Designing a minibinder against a Novosphingobium Rieske protein

The target is a Rieske (2Fe-2S) protein from Novosphingobium, or possibly one domain of it. Its site is a set of strands and loops, with a hydrophobic patch bordered by charged side chains.

Target sequence: MTDWVDVGSRTEIMRKRKMVVHVDETDIVLFTHEDRIYALADLCVHKQKRLSRGLLFKGKAICPGHQWAFDLESGWTDEWSVCQPTYRVRCEEDRVLLDPEARILAEKPAATG

Starting binder, 84 residues: QLLAEEEFEELFRQFEDYDMEEKFNFMRAIIRILRKENDRADMRYLLRNFREYAYERFYHSRDFDPEEFEEFMDELEAEAYLNQ

The predicted pose of the binder on its target:
Amino acid sequence: MTDWVDVGSRTEIMRKRKMVVHVDETDIVLFTHEDRIYALADLCVHKQKRLSRGLLFKGKAICPGHQWAFDLESGWTDEWSVCQPTYRVRCEEDRVLLDPEARILAEKPAATG
Amino acid sequence: QLLAEEEFEELFRQFEDYDMEEKFNFMRAIIRILRKENDRADMRYLLRNFREYAYERFYHSRDFDPEEFEEFMDELEAEAYLNQ
Repeated sequence: MTDWVDVGSRTEIMRKRKMVVHVDETDIVLFTHEDRIYALADLCVHKQKRLSRGLLFKGKAICPGHQWAFDLESGWTDEWSVCQPTYRVRCEEDRVLLDPEARILAEKPAATG
Repeated sequence: QLLAEEEFEELFRQFEDYDMEEKFNFMRAIIRILRKENDRADMRYLLRNFREYAYERFYHSRDFDPEEFEEFMDELEAEAYLNQ
């Protein structure tokens, strides 16, 4: 059982839509998409650019470096055979709790369609 | 699945802190996503609204060159409809 970390107010995080938090020596970017909060490692696995400086579109975080798009749910991209670490998030009232144990999916999800 | 008009407005709001080269690079990524998902209606809407957004918000800035912008738009449209 992992100790969940309180990373801030749900209302404030959703208002900002994009916010970086520092947990266990790791920068984690929080994205708000369709009334849910997603958490990914901020340093992109490709060239170590920051996803927090990137753009959110259709459930993907687009990295500013070479515009690789990482799926918010899985951390995977179509451009590479590695995935961005993700983190579990849950809300308790107006608090956002984050599991600091990174999730790295071992296999790329099947292509949709 | 088509995006709502409000989602396109929110997308372009994210662009405000990027320079023009960054805007174009992100547009290429967005176009690639829409093309892969076969979202022709969203593609056409995106390109029209980006052009309108640029002329509405950036036409009078020192960084905006309409001829250069339209050349980039031609490149984006060619990429958007590649293999059609």

The starting binder laid its first two helices across target L55, F57 and I62, with salt bridges to target R17, K58, D78 and E79. All structures and effects of edits here came from computational prediction, and none was measured. Each mutant was built on and compared with the baseline, the best design up to that point.

1. For the A29Y, R32K, E37Y mutant, predicted affinity declined sharply. Binder A29 had sat against target I62 and Q67, R32 had bound the Q67 backbone and E79, and E37 had paired with target K58. No reliable pose emerged. Tyrosine may have been too large for alanine's space, but any of the edits could have contributed.

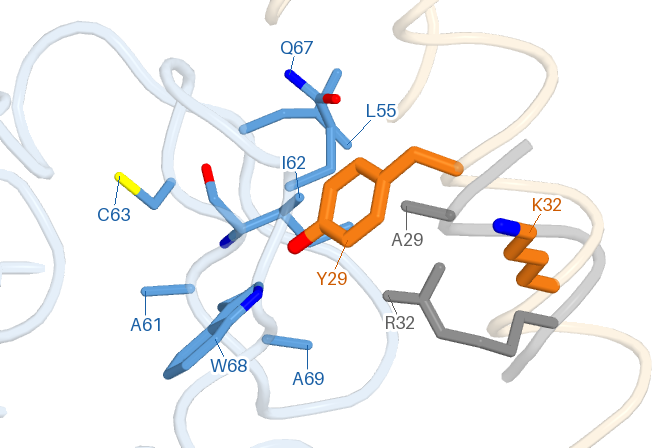
A29Y and R32K laid onto the earlier design's pose near target I62 and Q67, with old side chains gray, new ones orange and target residues blue. Only one of the repeated predictions is pictured each time, with dashes for its possible hydrogen bonds; some don't hold up in repeat predictions, and the text doesn't count them.

2. With E10F, N25Q and F26W, the binder was predicted to bind about as strongly as the baseline, which stayed. Binder W26 kept phenylalanine's contacts with target G54, L55, I62, C63, P64 and Q67, suggesting room for a larger aromatic. Binder Q25 only grazed target Q67. Binder F10 gave up its salt bridge to target R17, but E7 formed one, perhaps compensating.

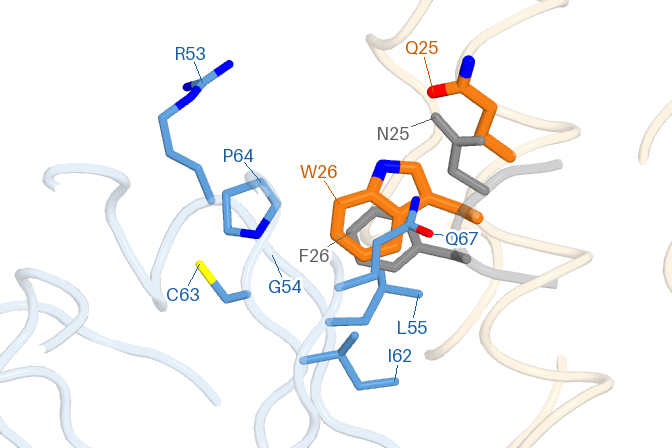
F26W and N25Q near target L55, I62, P64 and Q67.

3. Computed binding for Y18A, I33V and D42N was essentially unaltered, and the edits were not kept. Binder A18 lost the loop's hydrogen bonds to the backbone of target R53 and G54. In helix 2, V33 retained target F57 but lost K60 and I62, while N42 gave up a marginal touch on target K58. The contacts did not explain why these losses cost so little.

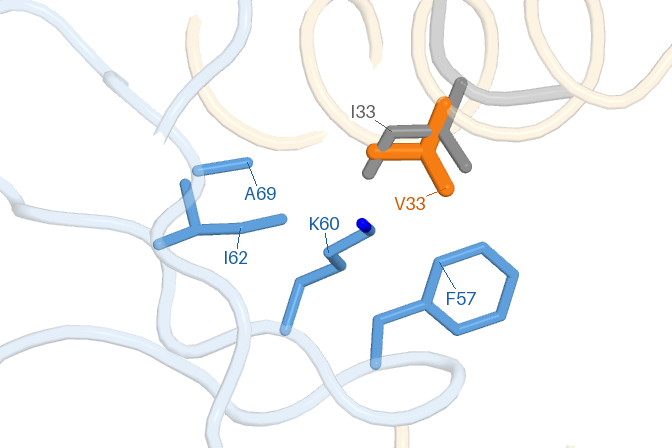
I33V near target F57, K60 and I62.

4. With E10S, N25L and F26K present, the binder's predicted hold loosened greatly, leaving no dependable pose. Binder S10 could not form a salt bridge with target R17, and L25 replaced a polar neighbor of target Q67. Putting lysine where binder F26 had covered target L55 and I62 seemed the likeliest problem, since burying a charge is costly.

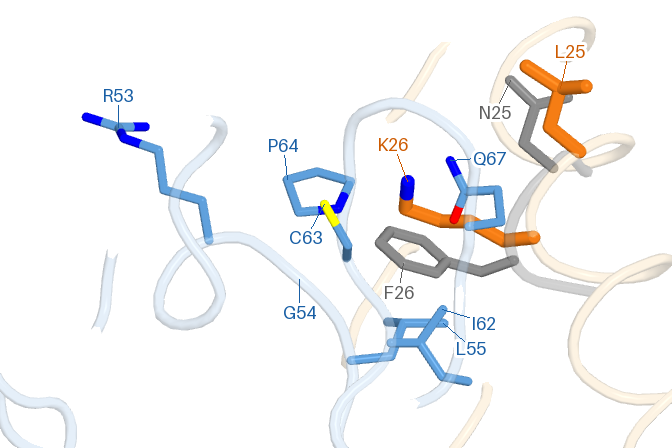
F26K and N25L near target L55, I62 and Q67.

5. For the F15L, E22Q, Y59R mutant, predicted affinity improved, making it the new baseline. Binder E22, in helix 2, had made no lasting contact, whereas Q22 hydrogen-bonded to the backbone of target P64. An amide can donate to a carbonyl, which a carboxylate cannot, so this plausibly helped. Binder L15 still touched target L55, R59 made no steady contact, and E7 gained a salt bridge to target K58.

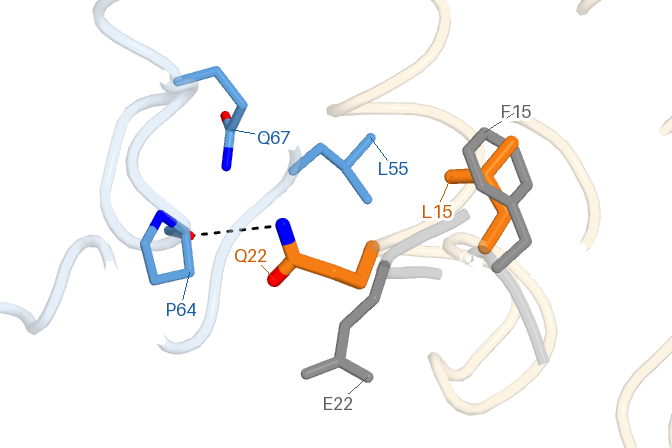
F15L and E22Q near target L55, P64 and Q67.

6. The mutant carrying R13D, I30W and E37D was predicted to bind more weakly than the baseline. Binder W30, in helix 2, reached target L55 as well as F57, but binder L3 lost F57 and E7 lost target K58. The bulky ring may have displaced those neighbors. Binder D13 and D37 had no steady target contact.

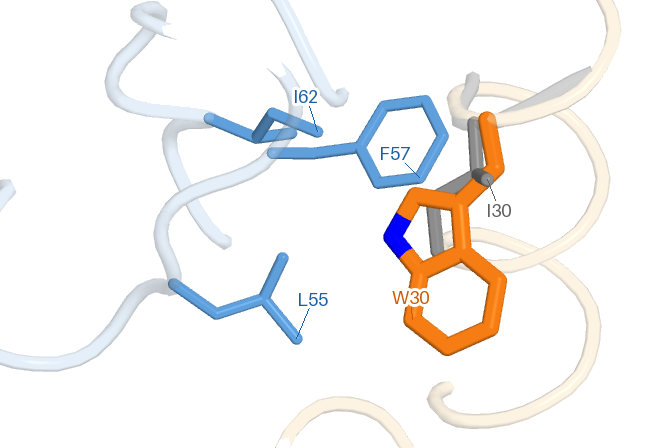
I30W near target L55, F57 and I62.

7. Computed binding for R13Q, F26L and K36R was weaker. Binder L26 kept target L55 and Q67 but lost G54, I62 and P64, suggesting that leucine underfilled the space of the aromatic ring. The salt bridge from binder position 36 moved from target D78 to E79, and Q13 stayed off the interface.

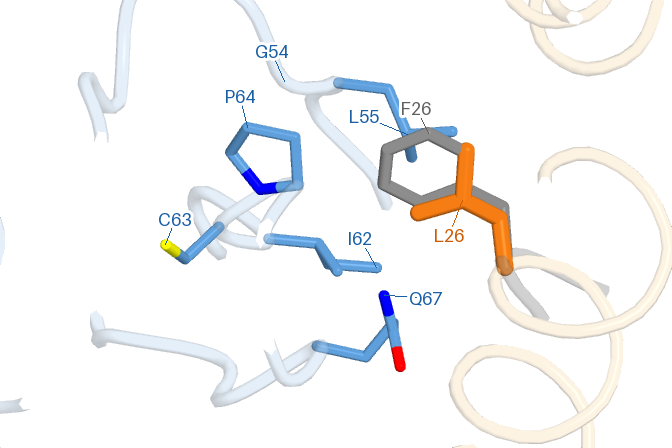
F26L near target G54, L55, I62, P64 and Q67.

8. Given Q22K, F26Y and I33F, the modelled hold loosened drastically, and no trustworthy pose remained. The edits replaced the binder's amide at target P64, added a hydroxyl to the ring on target L55 and I62, and enlarged the side chain against target F57. Crowding was plausible, but the effects could not be separated.

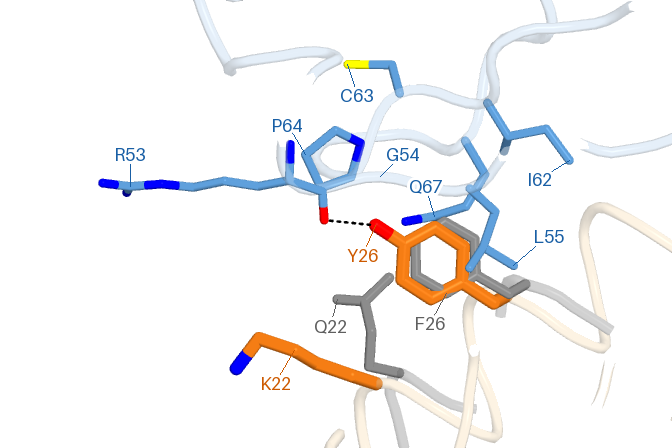
F26Y and Q22K near target L55, I62, P64 and Q67.

9. For the L2M, N25V, E37K mutant, predicted affinity declined. Binder V25 still rested on target Q67, M2 made no steady contact, and K37 lost a faint one with target K58. The contacts explained little, although valine is a poor helix former and lysine might have been repelled by target K58.

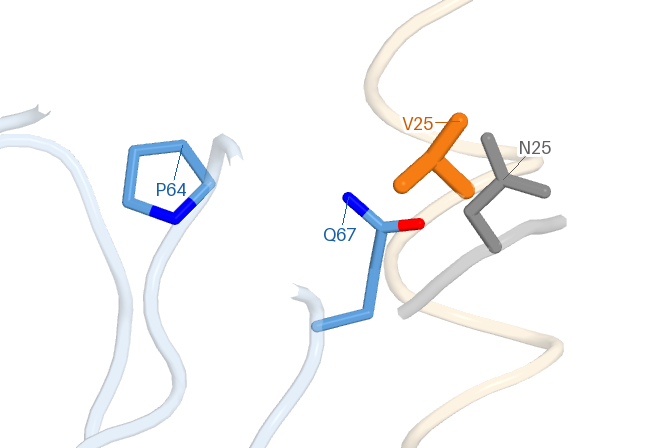
N25V near target P64 and Q67.

10. With L3I, R13L and I33V, the binder was expected to bind more weakly than the baseline. Binder L3 had packed against target F57, which I3 merely brushed. Binder V33 touched target F57, K58 and K60 but lost I62, and L13 stayed clear. Since I33V had been tolerated in mutant 3, the looser contact at position 3 may have mattered.

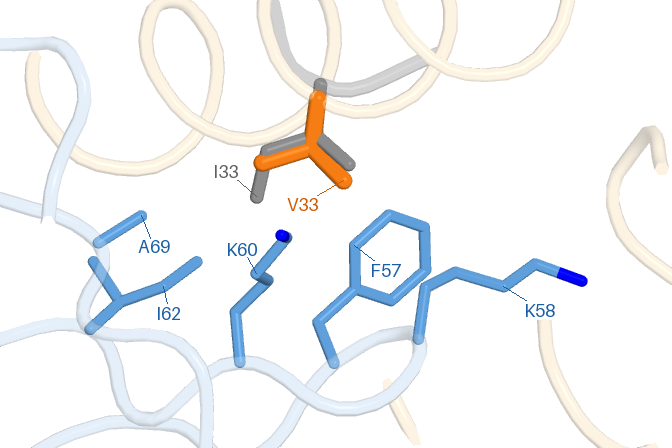
I33V near target F57, K58, K60 and I62.

11. Computed binding for E10D, I30V and K36R was tighter, and all three joined the baseline. Binder D10 kept the salt bridge to target R17, and V30 stayed on target F57. Binder R36 both paired with and lay against target D78, while L11 regained a contact with target L55. The shorter side chains may have let the helices settle better. K36R had also been in the weaker mutant 7, so it was no guarantee alone.

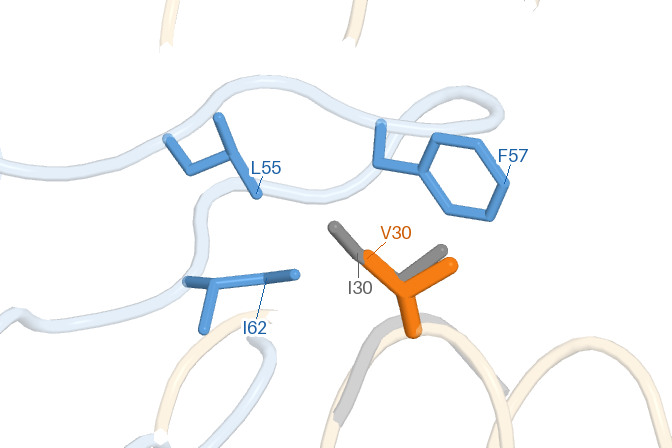
I30V near target L55, F57 and I62.

12. With D10E, F26Y and E37L in place, the predicted hold loosened. Binder E10 lost target R17, Y26 lost target G54, and Y18 lost its hydrogen bond to the G54 backbone. Tyrosine's hydroxyl may have disturbed that corner of the site. A new contact between binder L37 and target K58 did not make up the difference.

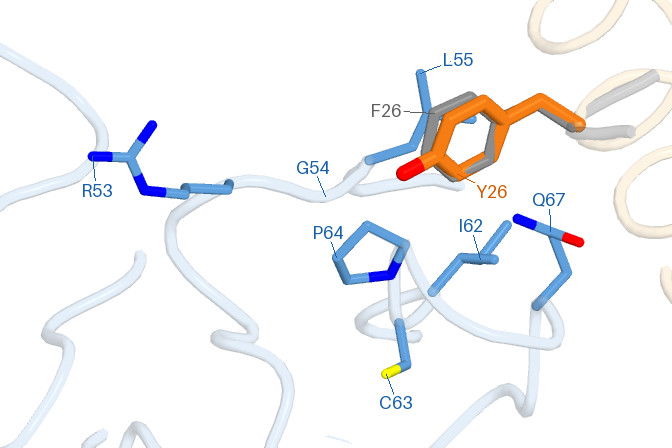
F26Y near target G54, L55, I62 and P64.

13. For the E7K, D10E, R32E mutant, predicted affinity fell. Binder K7 put a positive charge beside target K58, replacing a salt bridge, although binder D39 picked one up there. Binder E32 lost arginine's links to target E79 and the Q67 backbone. Binder E10 still paired with target R17, so the two charge reversals were the likelier causes.

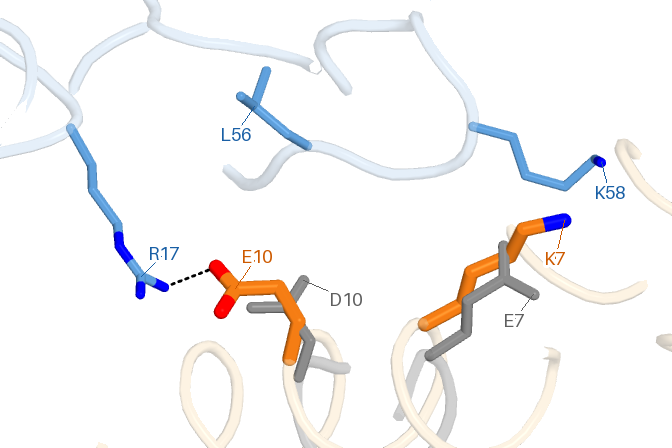
E7K and D10E near target R17, L56 and K58.

14. The mutant with Q14W, F26D and L34I was predicted to bind far more weakly than the baseline and had no credible pose. Binder Q14 had hydrogen-bonded to the backbone of target L56, and L34 had leaned on target F57. Tryptophan may have disrupted that bond, while binder D26 offered a small, charged side chain to a largely hydrophobic surface.

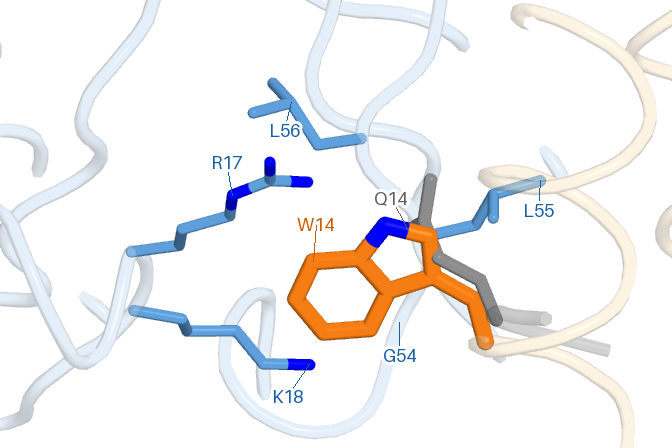
Q14W near target R17, K18, L55 and L56.

15. Computed binding for D17Q, F50L, Y55E and E68R was tighter, so this became the baseline. These binder positions, in helices 1, 3 and 4, had no steady target contact before or after. The only gain was binder I33 reaching target A69. The contacts hardly accounted for the result, which may have reflected the binder's own packing or charge.

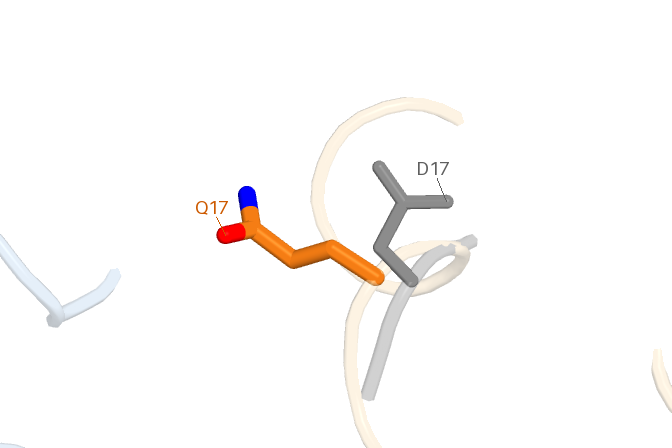
D17Q, with no target residue close enough to be drawn.

16. Once E7Q, R57I and A78R were present, the modelled hold loosened. Binder Q7 lay against target F57 and K58 but could not form glutamate's salt bridge. Binder L3 also lost target F57, and R36 lost its salt bridge to target D78. Binder I57 and R78 were off the interface, so the lost charge pairs may have outweighed a few new packing contacts.

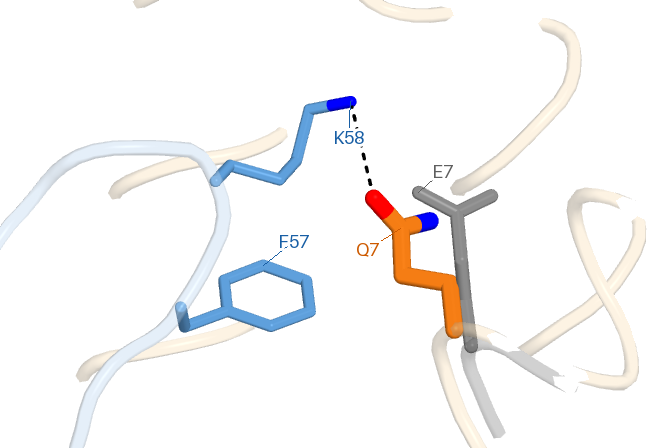
E7Q near target F57 and K58.

17. For the L15A, F26Y, I33D mutant, predicted affinity dropped steeply, with no convincing pose. Binder L15 had only grazed target L55, whereas I33 had covered target F57, K60, I62 and A69. Aspartate there probably suited the hydrophobic patch poorly, and F26Y had already appeared in two weaker mutants.

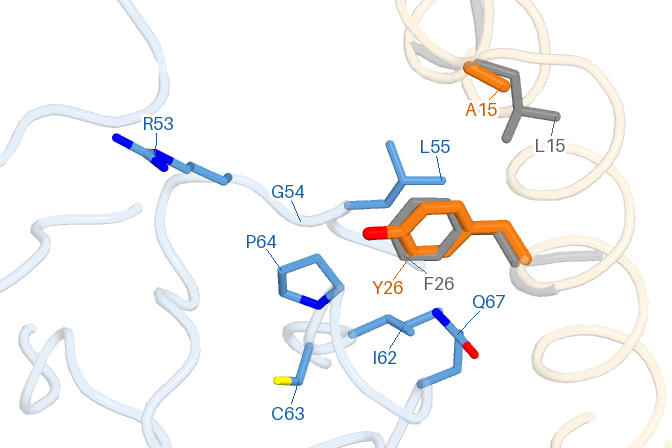
F26Y and L15A near target G54, L55, I62 and P64.

The best design was mutant 15, with a confidently modelled interface and far stronger predicted binding than the start. It carried E10D, F15L, D17Q, E22Q, I30V, K36R, F50L, Y55E, Y59R and E68R.

Final sequence: QLLAEEEFEDLFRQLEQYDMEQKFNFMRAVIRILRRENDRADMRYLLRNLREYAEERFRHSRDFDPERFEEFMDELEAEAYLNQ

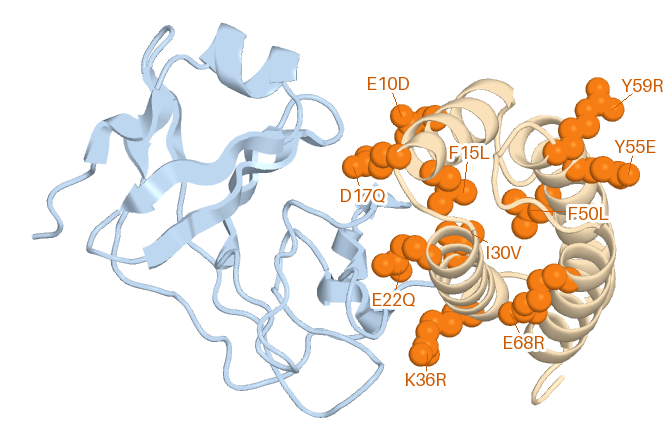
The final complex, with the target pale blue, the binder pale orange and side chains that differ from the start as orange spheres.

The predictions favored hydrophobic cover over target L55, F57 and I62. At binder position 26 that meant phenylalanine, with tryptophan tolerated in one mutant. Around it, the best design had small A29 and aliphatic L3, L11, V30, I33 and L34. Binder Q14 and Q22 supplied amides for the backbone of target L56 and P64, and N25 rested on target Q67. At the rim, the predictions favored acids at binder positions 7 and 10, facing target K58 and R17, and arginines at 32 and 36, facing target E79 and D78.

The edits to avoid, judged by the same predictions, were a charge, leucine or tyrosine at binder position 26, aspartate at 33, bulky rings at 14, 29, 30 or 33, and charge reversals at 7 or 32. Because edits always came in groups, each of these preferences remained an inference.